# Side-chain substitutions in a minibinder against a signal recognition particle protein

The starting design is a 67-residue minibinder that lays its second helix against a largely helical site on the target, a signal recognition particle protein from the Rhizobium/Agrobacterium group (possibly a single domain of it).

Target sequence: MKPTLILAPLLMFATAVYAAPDKVSGQIAVQLGTVLAAEDFCGLTYDHKMIEAYIEKNVPADDMGFPSFLELMTSGRKAKQKRMTPSAKAAHCAQISRVAKANGFIR

Starting binder sequence: QSDELIKLSNEELVELVREILKEIRKKLGEPEITEDIVYEALEVAFLNGVAITQEQADYILDYFLNN

The predicted pose of the binder on its target:
Amino acid sequence: MKPTLILAPLLMFATAVYAAPDKVSGQIAVQLGTVLAAEDFCGLTYDHKMIEAYIEKNVPADDMGFPSFLELMTSGRKAKQKRMTPSAKAAHCAQISRVAKANGFIR
Amino acid sequence: QSDELIKLSNEELVELVREILKEIRKKLGEPEITEDIVYEALEVAFLNGVAITQEQADYILDYFLNN
Repeated sequence: MKPTLILAPLLMFATAVYAAPDKVSGQIAVQLGTVLAAEDFCGLTYDHKMIEAYIEKNVPADDMGFPSFLELMTSGRKAKQKRMTPSAKAAHCAQISRVAKANGFIR
Repeated sequence: QSDELIKLSNEELVELVREILKEIRKKLGEPEITEDIVYEALEVAFLNGVAITQEQADYILDYFLNN
């Protein structure tokens, strides 16, 4: 908790910070978070403009809960990756590569 | 039953996450509660129709990991 937030404009944006995503946007955050978390883990390099385009296409612009929920899901998936065996990692990264290619994030 | 997520109080969310953690830990052989398991419990809560705000997620992580 940061004491500077008491007097900062953050209170003027509190609704965006406290908002939850709707169901569809949250499901997208779960799926996308898995793919984003695997970028470094699988040695991939995503085109950030294609990520932005994916979000713009699939998430309503007014869903104020999506960005923070995406970050939450991405962080959770990174934590899970630490426990993967080498064989599980290989299988996971093979599938992530297929999904990333299908969505245009790589190539 | 609709497209709407269920909004819980912090106290209600703690109790729900506690129950989910029991099930996760049971499947894993009763390990200590770690960050990855708490994140998994939050994901399970969402997938079962519960709205989770950033403030609630931070509260839950602090509650179960920092006592």

Along that second helix, binder Asp36 and Glu43 form salt bridges with target Arg83 and Arg77, respectively. Binder Tyr39 lies over target Gly76 and its neighbors, and binder Phe46 sits between target Gly26 and Phe69. The binder's loops and third helix supply the surrounding contacts. Every statement about binding rests on a prediction of the interface: structures and outcomes alike are computed, not measured.

Each variant is made from, and compared with, the best design so far, called the working design. Substitutions are always in the binder.

1. The first variant combines p.Tyr39Pro, p.Ala51Phe and p.Glu55Leu. Tyr39 rests on target Leu72, Ser75, Gly76 and Ala79, while Ala51 and Glu55 only graze target Ala20 and Val17, respectively. The set is predicted to weaken binding greatly, and no reliable complex emerges. Proline removes a broad aromatic surface and probably distorts the helix, although its effect cannot be separated from the others.

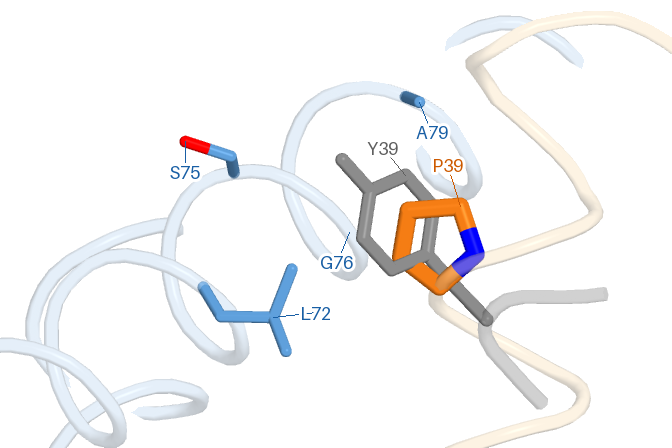
The p.Tyr39Pro substitution, with the old side chain in gray, the new one in orange, and target Leu72, Ser75, Gly76 and Ala79 in blue. In every panel, a dashed line is a polar contact in that particular model; only those that persist from model to model count as bonds in the text.

2. In p.Asp36Tyr, a ring replaces the aspartate that touches target Ala79 and Lys80 and pairs with target Arg83. The variant comes out far behind in the prediction. Tyrosine keeps the same neighbors without the salt bridge, and target Arg83 loses its hydrogen bond to binder Thr34 while pairing with binder Glu30. This rearrangement around the arginine may be the cost here, more than the ring itself.

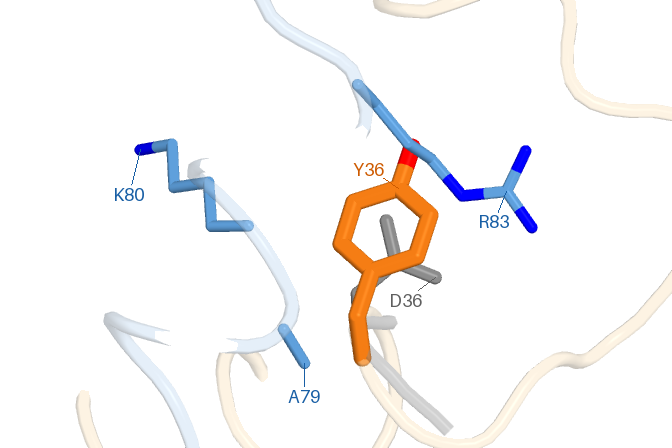
The p.Asp36Tyr substitution beside target Ala79, Lys80 and Arg83.

3. The substitution p.Thr34Gln lengthens a loop residue that hydrogen-bonds to target Arg83. It is predicted to strengthen binding, and this variant becomes the working design. Glutamine bonds to the same arginine, so the contacts alone do not explain the gain. Its longer, more flexible side chain may reach that partner with less strain.

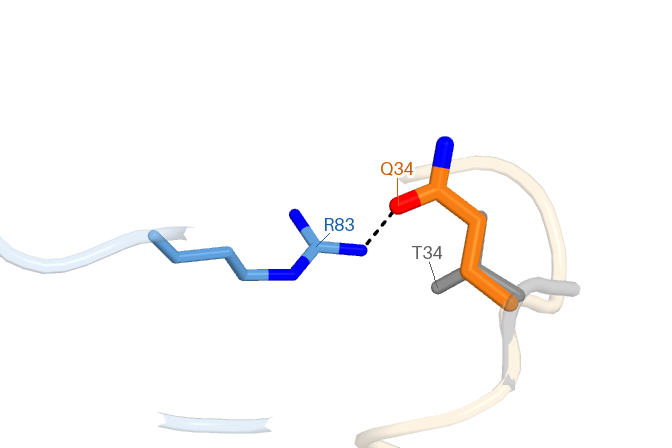
The p.Thr34Gln substitution beside target Arg83.

4. Next, p.Asp36Pro, p.Tyr39Val and p.Phe46Ala are made together. Asp36 pairs with target Arg83, Tyr39 covers target Leu72, Ser75 and Gly76, and Phe46 nestles among target Lys23, Gly26, Gln27, Val30 and Phe69. The result is expected to be a much weaker binder and cannot be placed on the target with confidence. Losing both rings while putting proline in the helix plausibly dismantles much of the binding face.

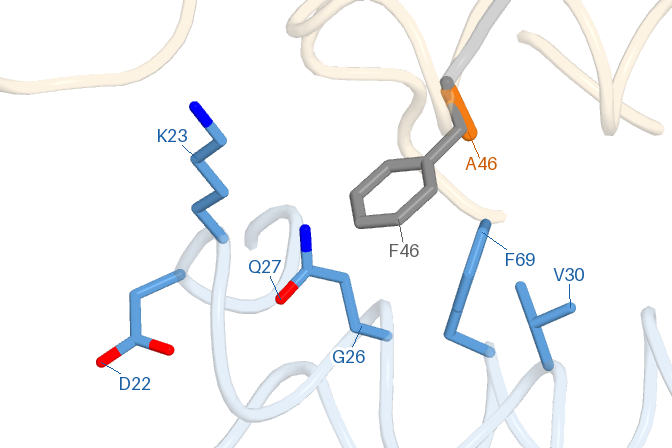
The p.Phe46Ala substitution, overlaid on the earlier pose, with target Asp22, Lys23, Gly26, Gln27, Val30 and Phe69.

5. With p.Asp36Glu, the acid that contacts target Ala79, Lys80 and Arg83 grows by one methylene group. This is expected to reduce affinity sharply. Glu36 still touches target Ala79 but pairs with target Lys82. Target Arg83 loses its hydrogen bond to binder Gln34 and meets binder Leu28 and Glu40. The extra length seems to shift the interface, so conserving charge does not guarantee conserving partners.

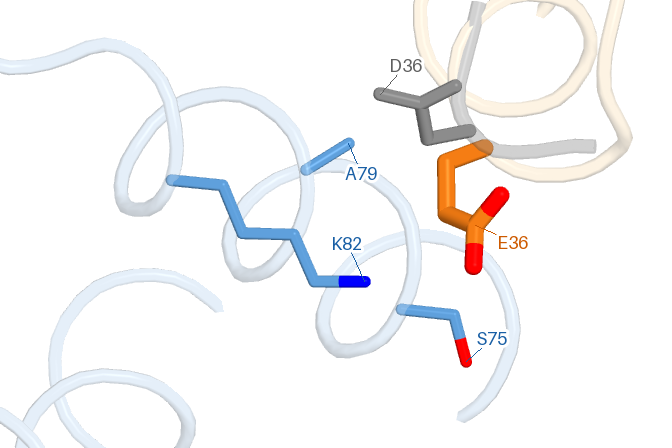
The p.Asp36Glu substitution, with the old binder overlaid on the new pose, near target Ser75, Ala79 and Lys82.

6. This variant carries p.Glu35Leu, p.Phe46Tyr and p.Ala57Val. Glu35 lies against target Ala79, Phe46 occupies the site between target Gly26 and Phe69, and Ala57 meets target Leu72. Together they are predicted to diminish binding severely, leaving no dependable pose. Added bulk at position 46 or 57 could crowd a close fit, but no single cause is isolated.

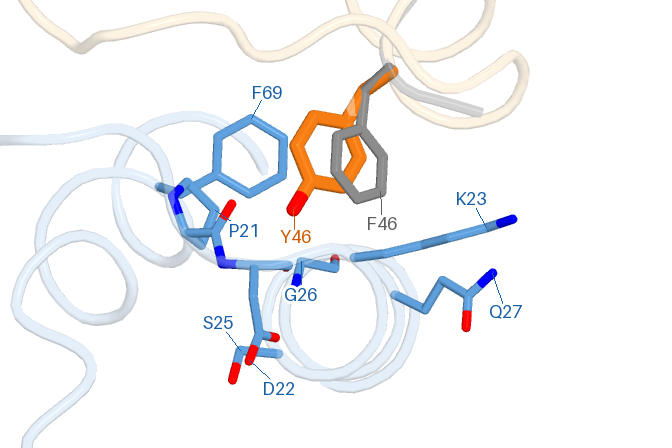
The p.Phe46Tyr substitution, overlaid on the earlier pose, with target residues including Lys23, Gly26, Gln27 and Phe69.

7. The substitutions p.Leu5Val, p.Glu43Gln and p.Ile52Leu come as a set. Leu5 touches target Asp22 and Lys23, Glu43 lies on target Val30 and Met73 while pairing with target Arg77, and Ile52 brushes target Ala20, Pro21 and Phe69. In the prediction the variant falls far behind, and its placement is uncertain. An amide cannot keep the salt bridge, which is one plausible cause, though the reshaped aliphatic residues may also matter.

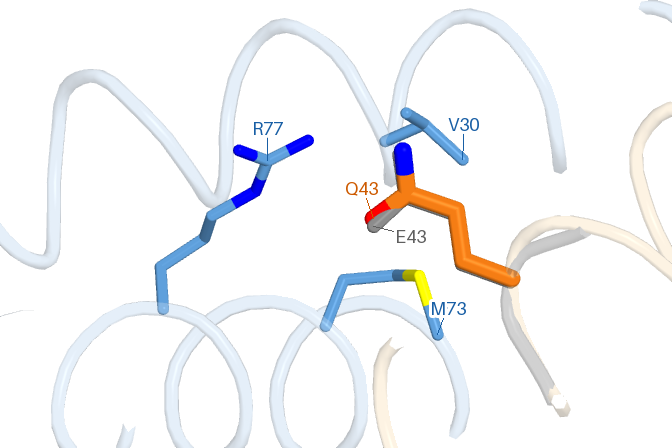
The p.Glu43Gln substitution, overlaid on the earlier pose, with target Val30, Met73 and Arg77.

8. Here p.Phe46His joins p.Ile52Val and p.Thr53Trp. Phe46 reaches target Val30 and Phe69, Ile52 lightly meets that same phenylalanine, and Thr53 rests on target Ala20. A far weaker binder is expected, with no trustworthy model of the complex. The smaller, more polar histidine may fill the phenylalanine's site poorly, but the loop substitutions could share responsibility.

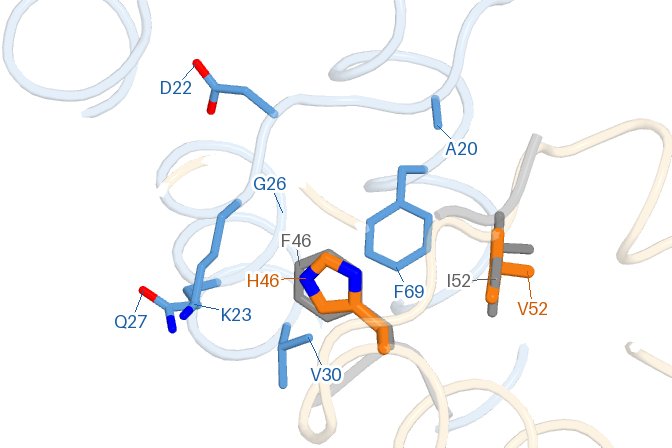
The p.Phe46His and p.Ile52Val substitutions, overlaid on the earlier pose, with target residues including Ala20, Gly26, Val30 and Phe69.

9. On its own, p.Thr53Phe enlarges the loop residue next to target Ala20. Predicted binding is essentially unchanged, and the working design keeps threonine. The ring spreads across target Tyr18, Ala19 and Ala20, and binder Ile52 settles against target Phe69. This edge of the site apparently has room for bulk without rewarding it.

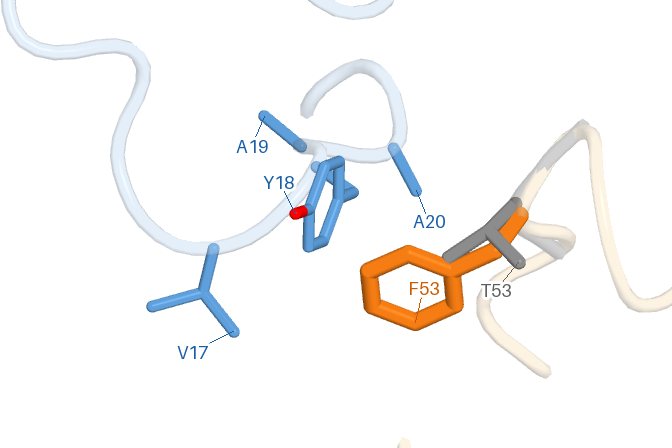
The p.Thr53Phe substitution beside target Val17, Tyr18, Ala19 and Ala20.

10. The next variant brings together p.Gln34Leu, p.Asp36Tyr and p.Phe46Asp. Gln34 and Asp36 both make polar contacts with target Arg83, and Phe46 lies against target Gly26, Val30 and Phe69. The combination is expected to reduce affinity greatly and yields no convincing pose. Leucine's side chain cannot hydrogen-bond, and aspartate would put a charge against nonpolar surface, so both ends of the interface may suffer.

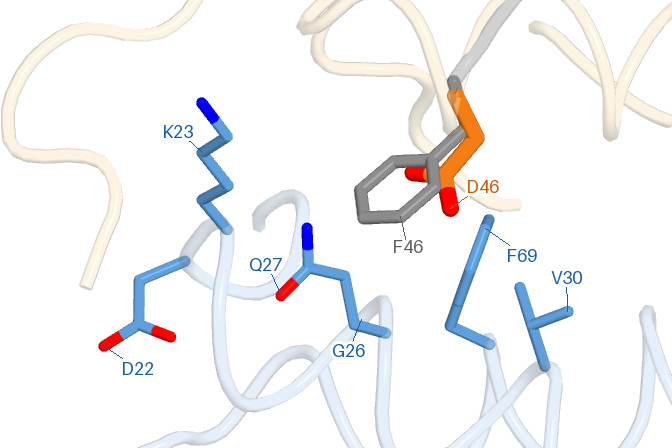
The p.Phe46Asp substitution, overlaid on the earlier pose, with target Asp22, Lys23, Gly26, Gln27, Val30 and Phe69.

11. Near the binder's amino terminus, p.Leu5Met replaces a leucine that leans on target Asp22 and Lys23. It is predicted to weaken binding markedly. Methionine retains only the lysine contact, and binder Phe46 loses touch with target Val30. The branched leucine may help seat this end of the binder, including the phenylalanine.

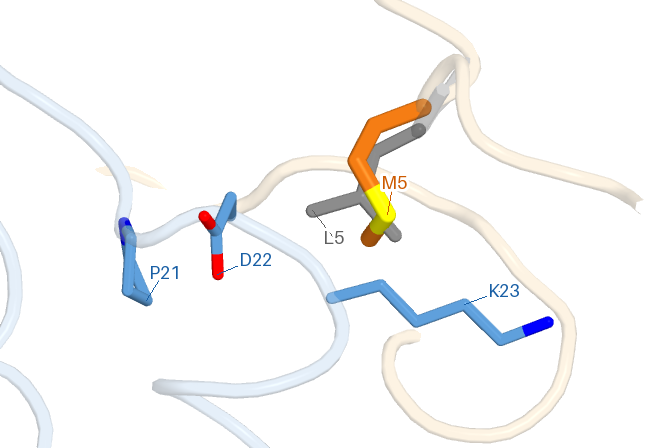
The p.Leu5Met substitution beside target Pro21, Asp22 and Lys23.

12. This variant contains p.Asp3Glu, p.Asp36Val and p.Ala51Val. Asp3 skims target Lys23, Asp36 pairs with target Arg83, and Ala51 just reaches target Ala20. The prediction puts it far behind, without a well-defined complex. Valine offers the arginine no polar partner, and its branching suits helices poorly, making position 36 a likely but unproven source of the loss.

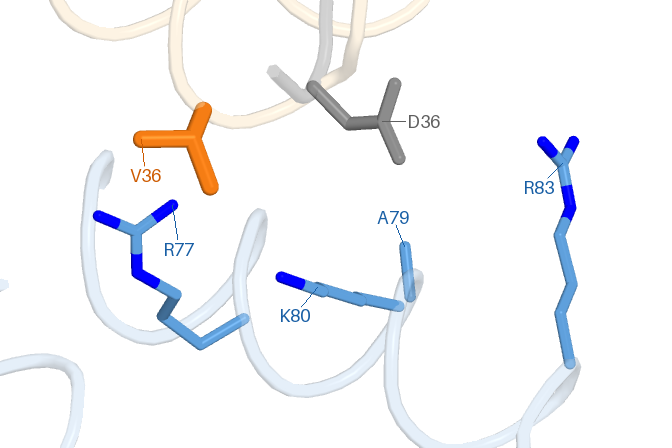
The p.Asp36Val substitution with target Arg77, Ala79, Lys80 and Arg83.

13. Now p.Glu32Gln and p.Ala57Val accompany p.Asp36Tyr. Glu32 has only glancing contact with target Arg83, the salt-bridge partner of binder Asp36, and Ala57 sits against target Leu72. The set is predicted to diminish binding greatly, and its contacts cannot be assigned reliably. As in variant 6, valine may be too large at position 57, though neither variant tests it alone.

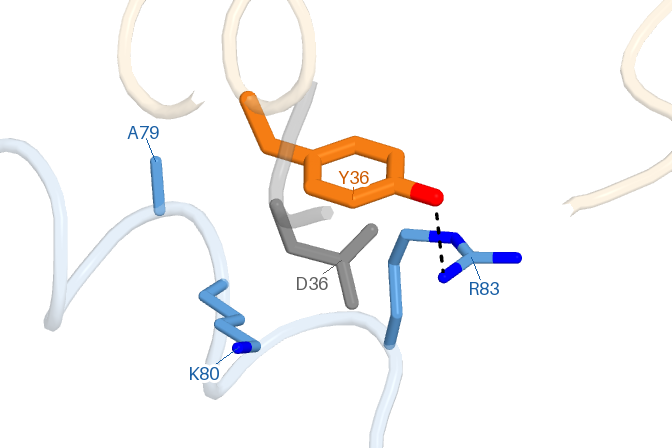
The p.Asp36Tyr substitution with target Ala79, Lys80 and Arg83.

14. The substitutions p.Lys27Ala, p.Ile33Pro and p.Tyr63Lys alter the first helix, a loop and the third helix, at residues with no consistent target contact. The variant comes out about level in the prediction and is not carried forward. The new residues also stay clear of the target, which probably explains why such large chemical changes are tolerated.

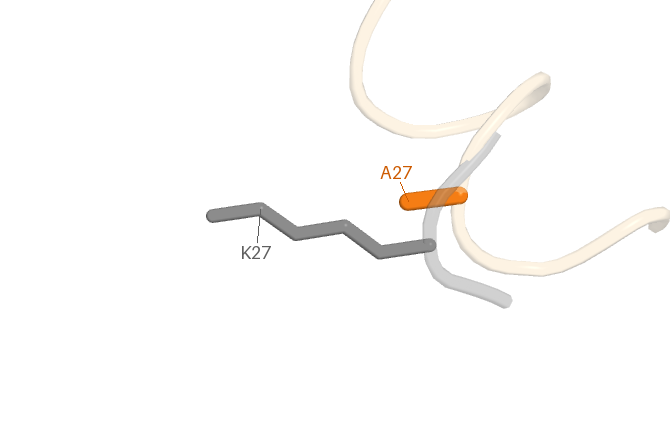
The p.Lys27Ala substitution, with no target residue near enough to be drawn.

15. Made alone, p.Phe46Tyr adds a hydroxyl to the ring surrounded by target Lys23, Gly26, Gln27, Val30 and Phe69. The variant is expected to be a much weaker binder. Tyrosine keeps only target Gly26 and Phe69, and binder Leu5 parts from target Asp22. The site appears unable to accept the polar tip without displacing the ring, which could also account for variant 6.

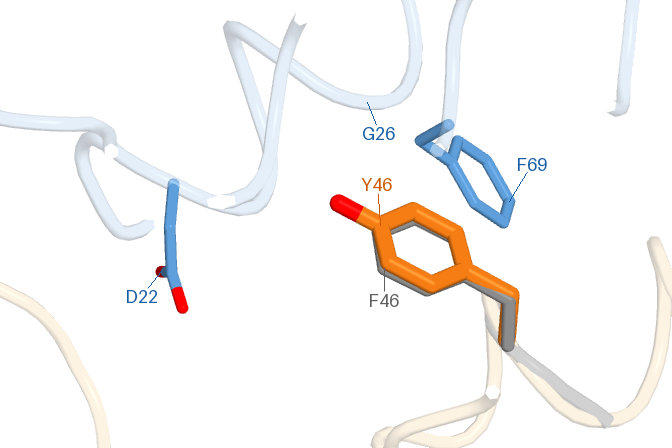
The p.Phe46Tyr substitution, with the old binder overlaid on the new pose, near target Asp22, Gly26 and Phe69.

16. In this variant p.Asp36Tyr comes with p.Gln1Asp and p.Gln56Ser. Asp36 touches target Ala79 and Lys80 and pairs with target Arg83, while neither glutamine holds a lasting contact. The set is predicted to boost binding, and all three enter the working design. Tyr36 keeps those neighbors and hydrogen-bonds to the arginine, while Asp1 and Ser56 stay off the target. Binder Glu40 and Ile52 gain contact with target Lys80 and Phe69, respectively, and binder Gln54 forms a backbone-to-backbone hydrogen bond with target Val17. The contrast with variant 2 suggests that tyrosine's value depends on context, which now includes Gln34, Asp1 and Ser56.

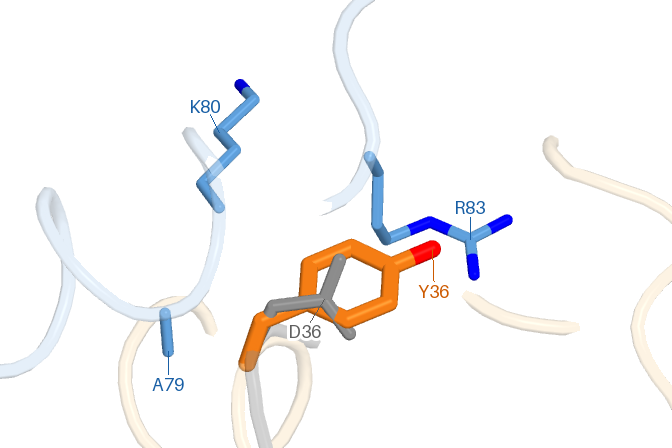
The p.Asp36Tyr substitution next to target Ala79, Lys80 and Arg83.

17. The next set is p.Asp3His, p.Ser9Thr and p.Ile37Ala. Asp3 grazes target Lys23, and the other two have no regular partner on the target. These substitutions are expected to enhance affinity and join the working design. The contacts do not explain why. None of the new residues engages the target consistently, binder Leu5 leaves target Lys23, and binder Tyr36 loses its hydrogen bond to target Arg83.

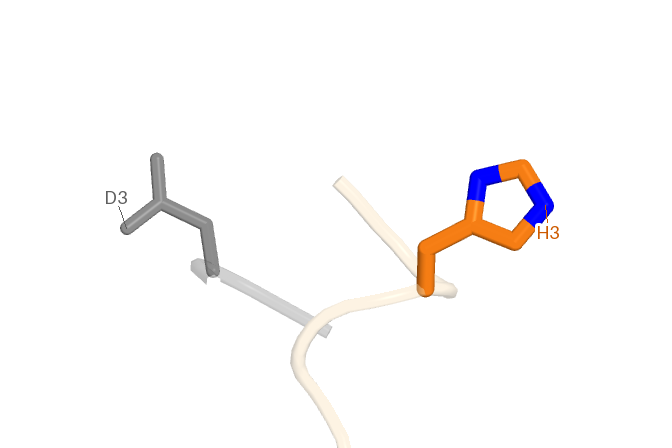
The p.Asp3His substitution, with the old binder overlaid on the new pose and no target residue near enough to be drawn.

18. With p.Tyr36His, a smaller ring replaces the one lying on target Ala79, Lys80 and Arg83. Expected affinity stays about the same, so tyrosine remains. Histidine touches the alanine and arginine and hydrogen-bonds to the latter. Binder Glu40 loses a salt bridge with target Lys80, while binder Leu5 and Phe46 regain target Lys23 and Val30, respectively. The gains and losses may roughly cancel.

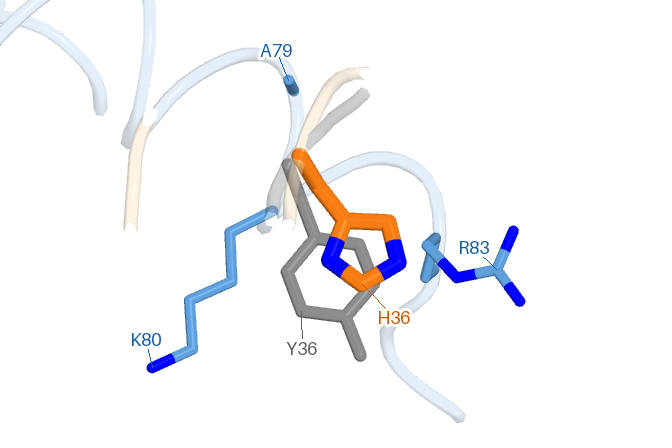
The p.Tyr36His substitution beside target Ala79, Lys80 and Arg83.

19. This variant combines p.Tyr39Leu, p.Ile52Met and p.Glu55Lys. Tyr39 covers target Leu72, Ser75 and Gly76, and Ile52 meets target Phe69. Glu55 lies against target Val17 and Tyr18, sharing a backbone hydrogen bond with the valine. The variant comes out far behind in the prediction, with no secure placement. Leucine may cover the flat surface at the glycine less well than a ring, although the methionine or the charge reversal could also contribute.

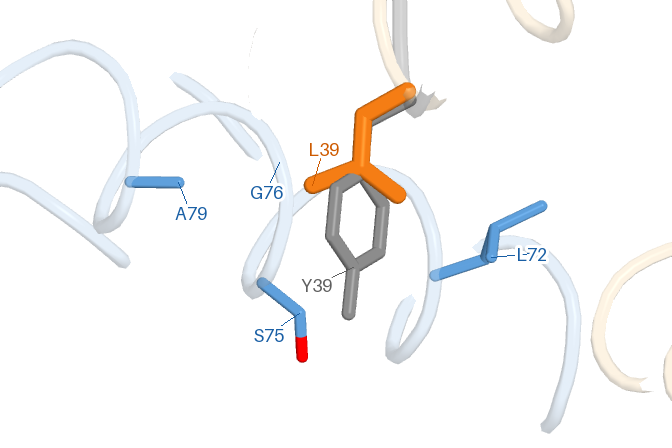
The p.Tyr39Leu substitution, overlaid on the earlier pose, with target Leu72, Ser75, Gly76 and Ala79.

The best design overall is variant 17, which carries p.Gln1Asp, p.Asp3His, p.Ser9Thr, p.Thr34Gln, p.Asp36Tyr, p.Ile37Ala and p.Gln56Ser. Its interface is modelled with confidence, and it is expected to be a much stronger binder than the starting design.

Final binder sequence: DSHELIKLTNEELVELVREILKEIRKKLGEPEIQEYAVYEALEVAFLNGVAITQESADYILDYFLNN

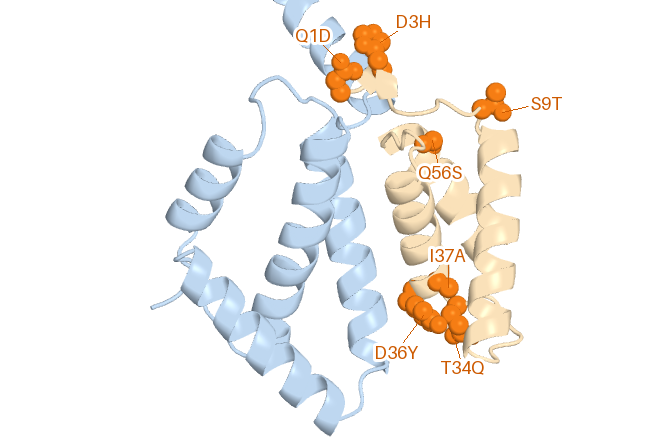
The whole final complex, with the target in pale blue, the binder in pale orange, and side chains that differ from the start as orange spheres.

Against this target, the predictions favor an interface carried by binder positions 36, 39, 43 and 46 along one helical face. The clearest preference is for phenylalanine at 46, between target Gly26 and Phe69, where even an added hydroxyl is costly. Tyrosine at 39 over target Gly76, glutamate at 43 opposite target Arg77, and a small alanine at 57 beside target Leu72 also appear worth keeping, although these positions are changed only in combinations. Position 36 depends on its surroundings: aspartate is preferred to tyrosine or glutamate in the early designs, whereas tyrosine and histidine serve about equally in the final one.

Around this core, the predictions favor leucine over methionine at binder position 5 and glutamine over threonine at 34, near target Arg83. Position 53 accepts either threonine or phenylalanine. They argue against polar or charged replacements at 46 and a longer acid at 36 and, less directly, against proline in the contact helix, loss of the ring at 39 and loss of the charge at 43.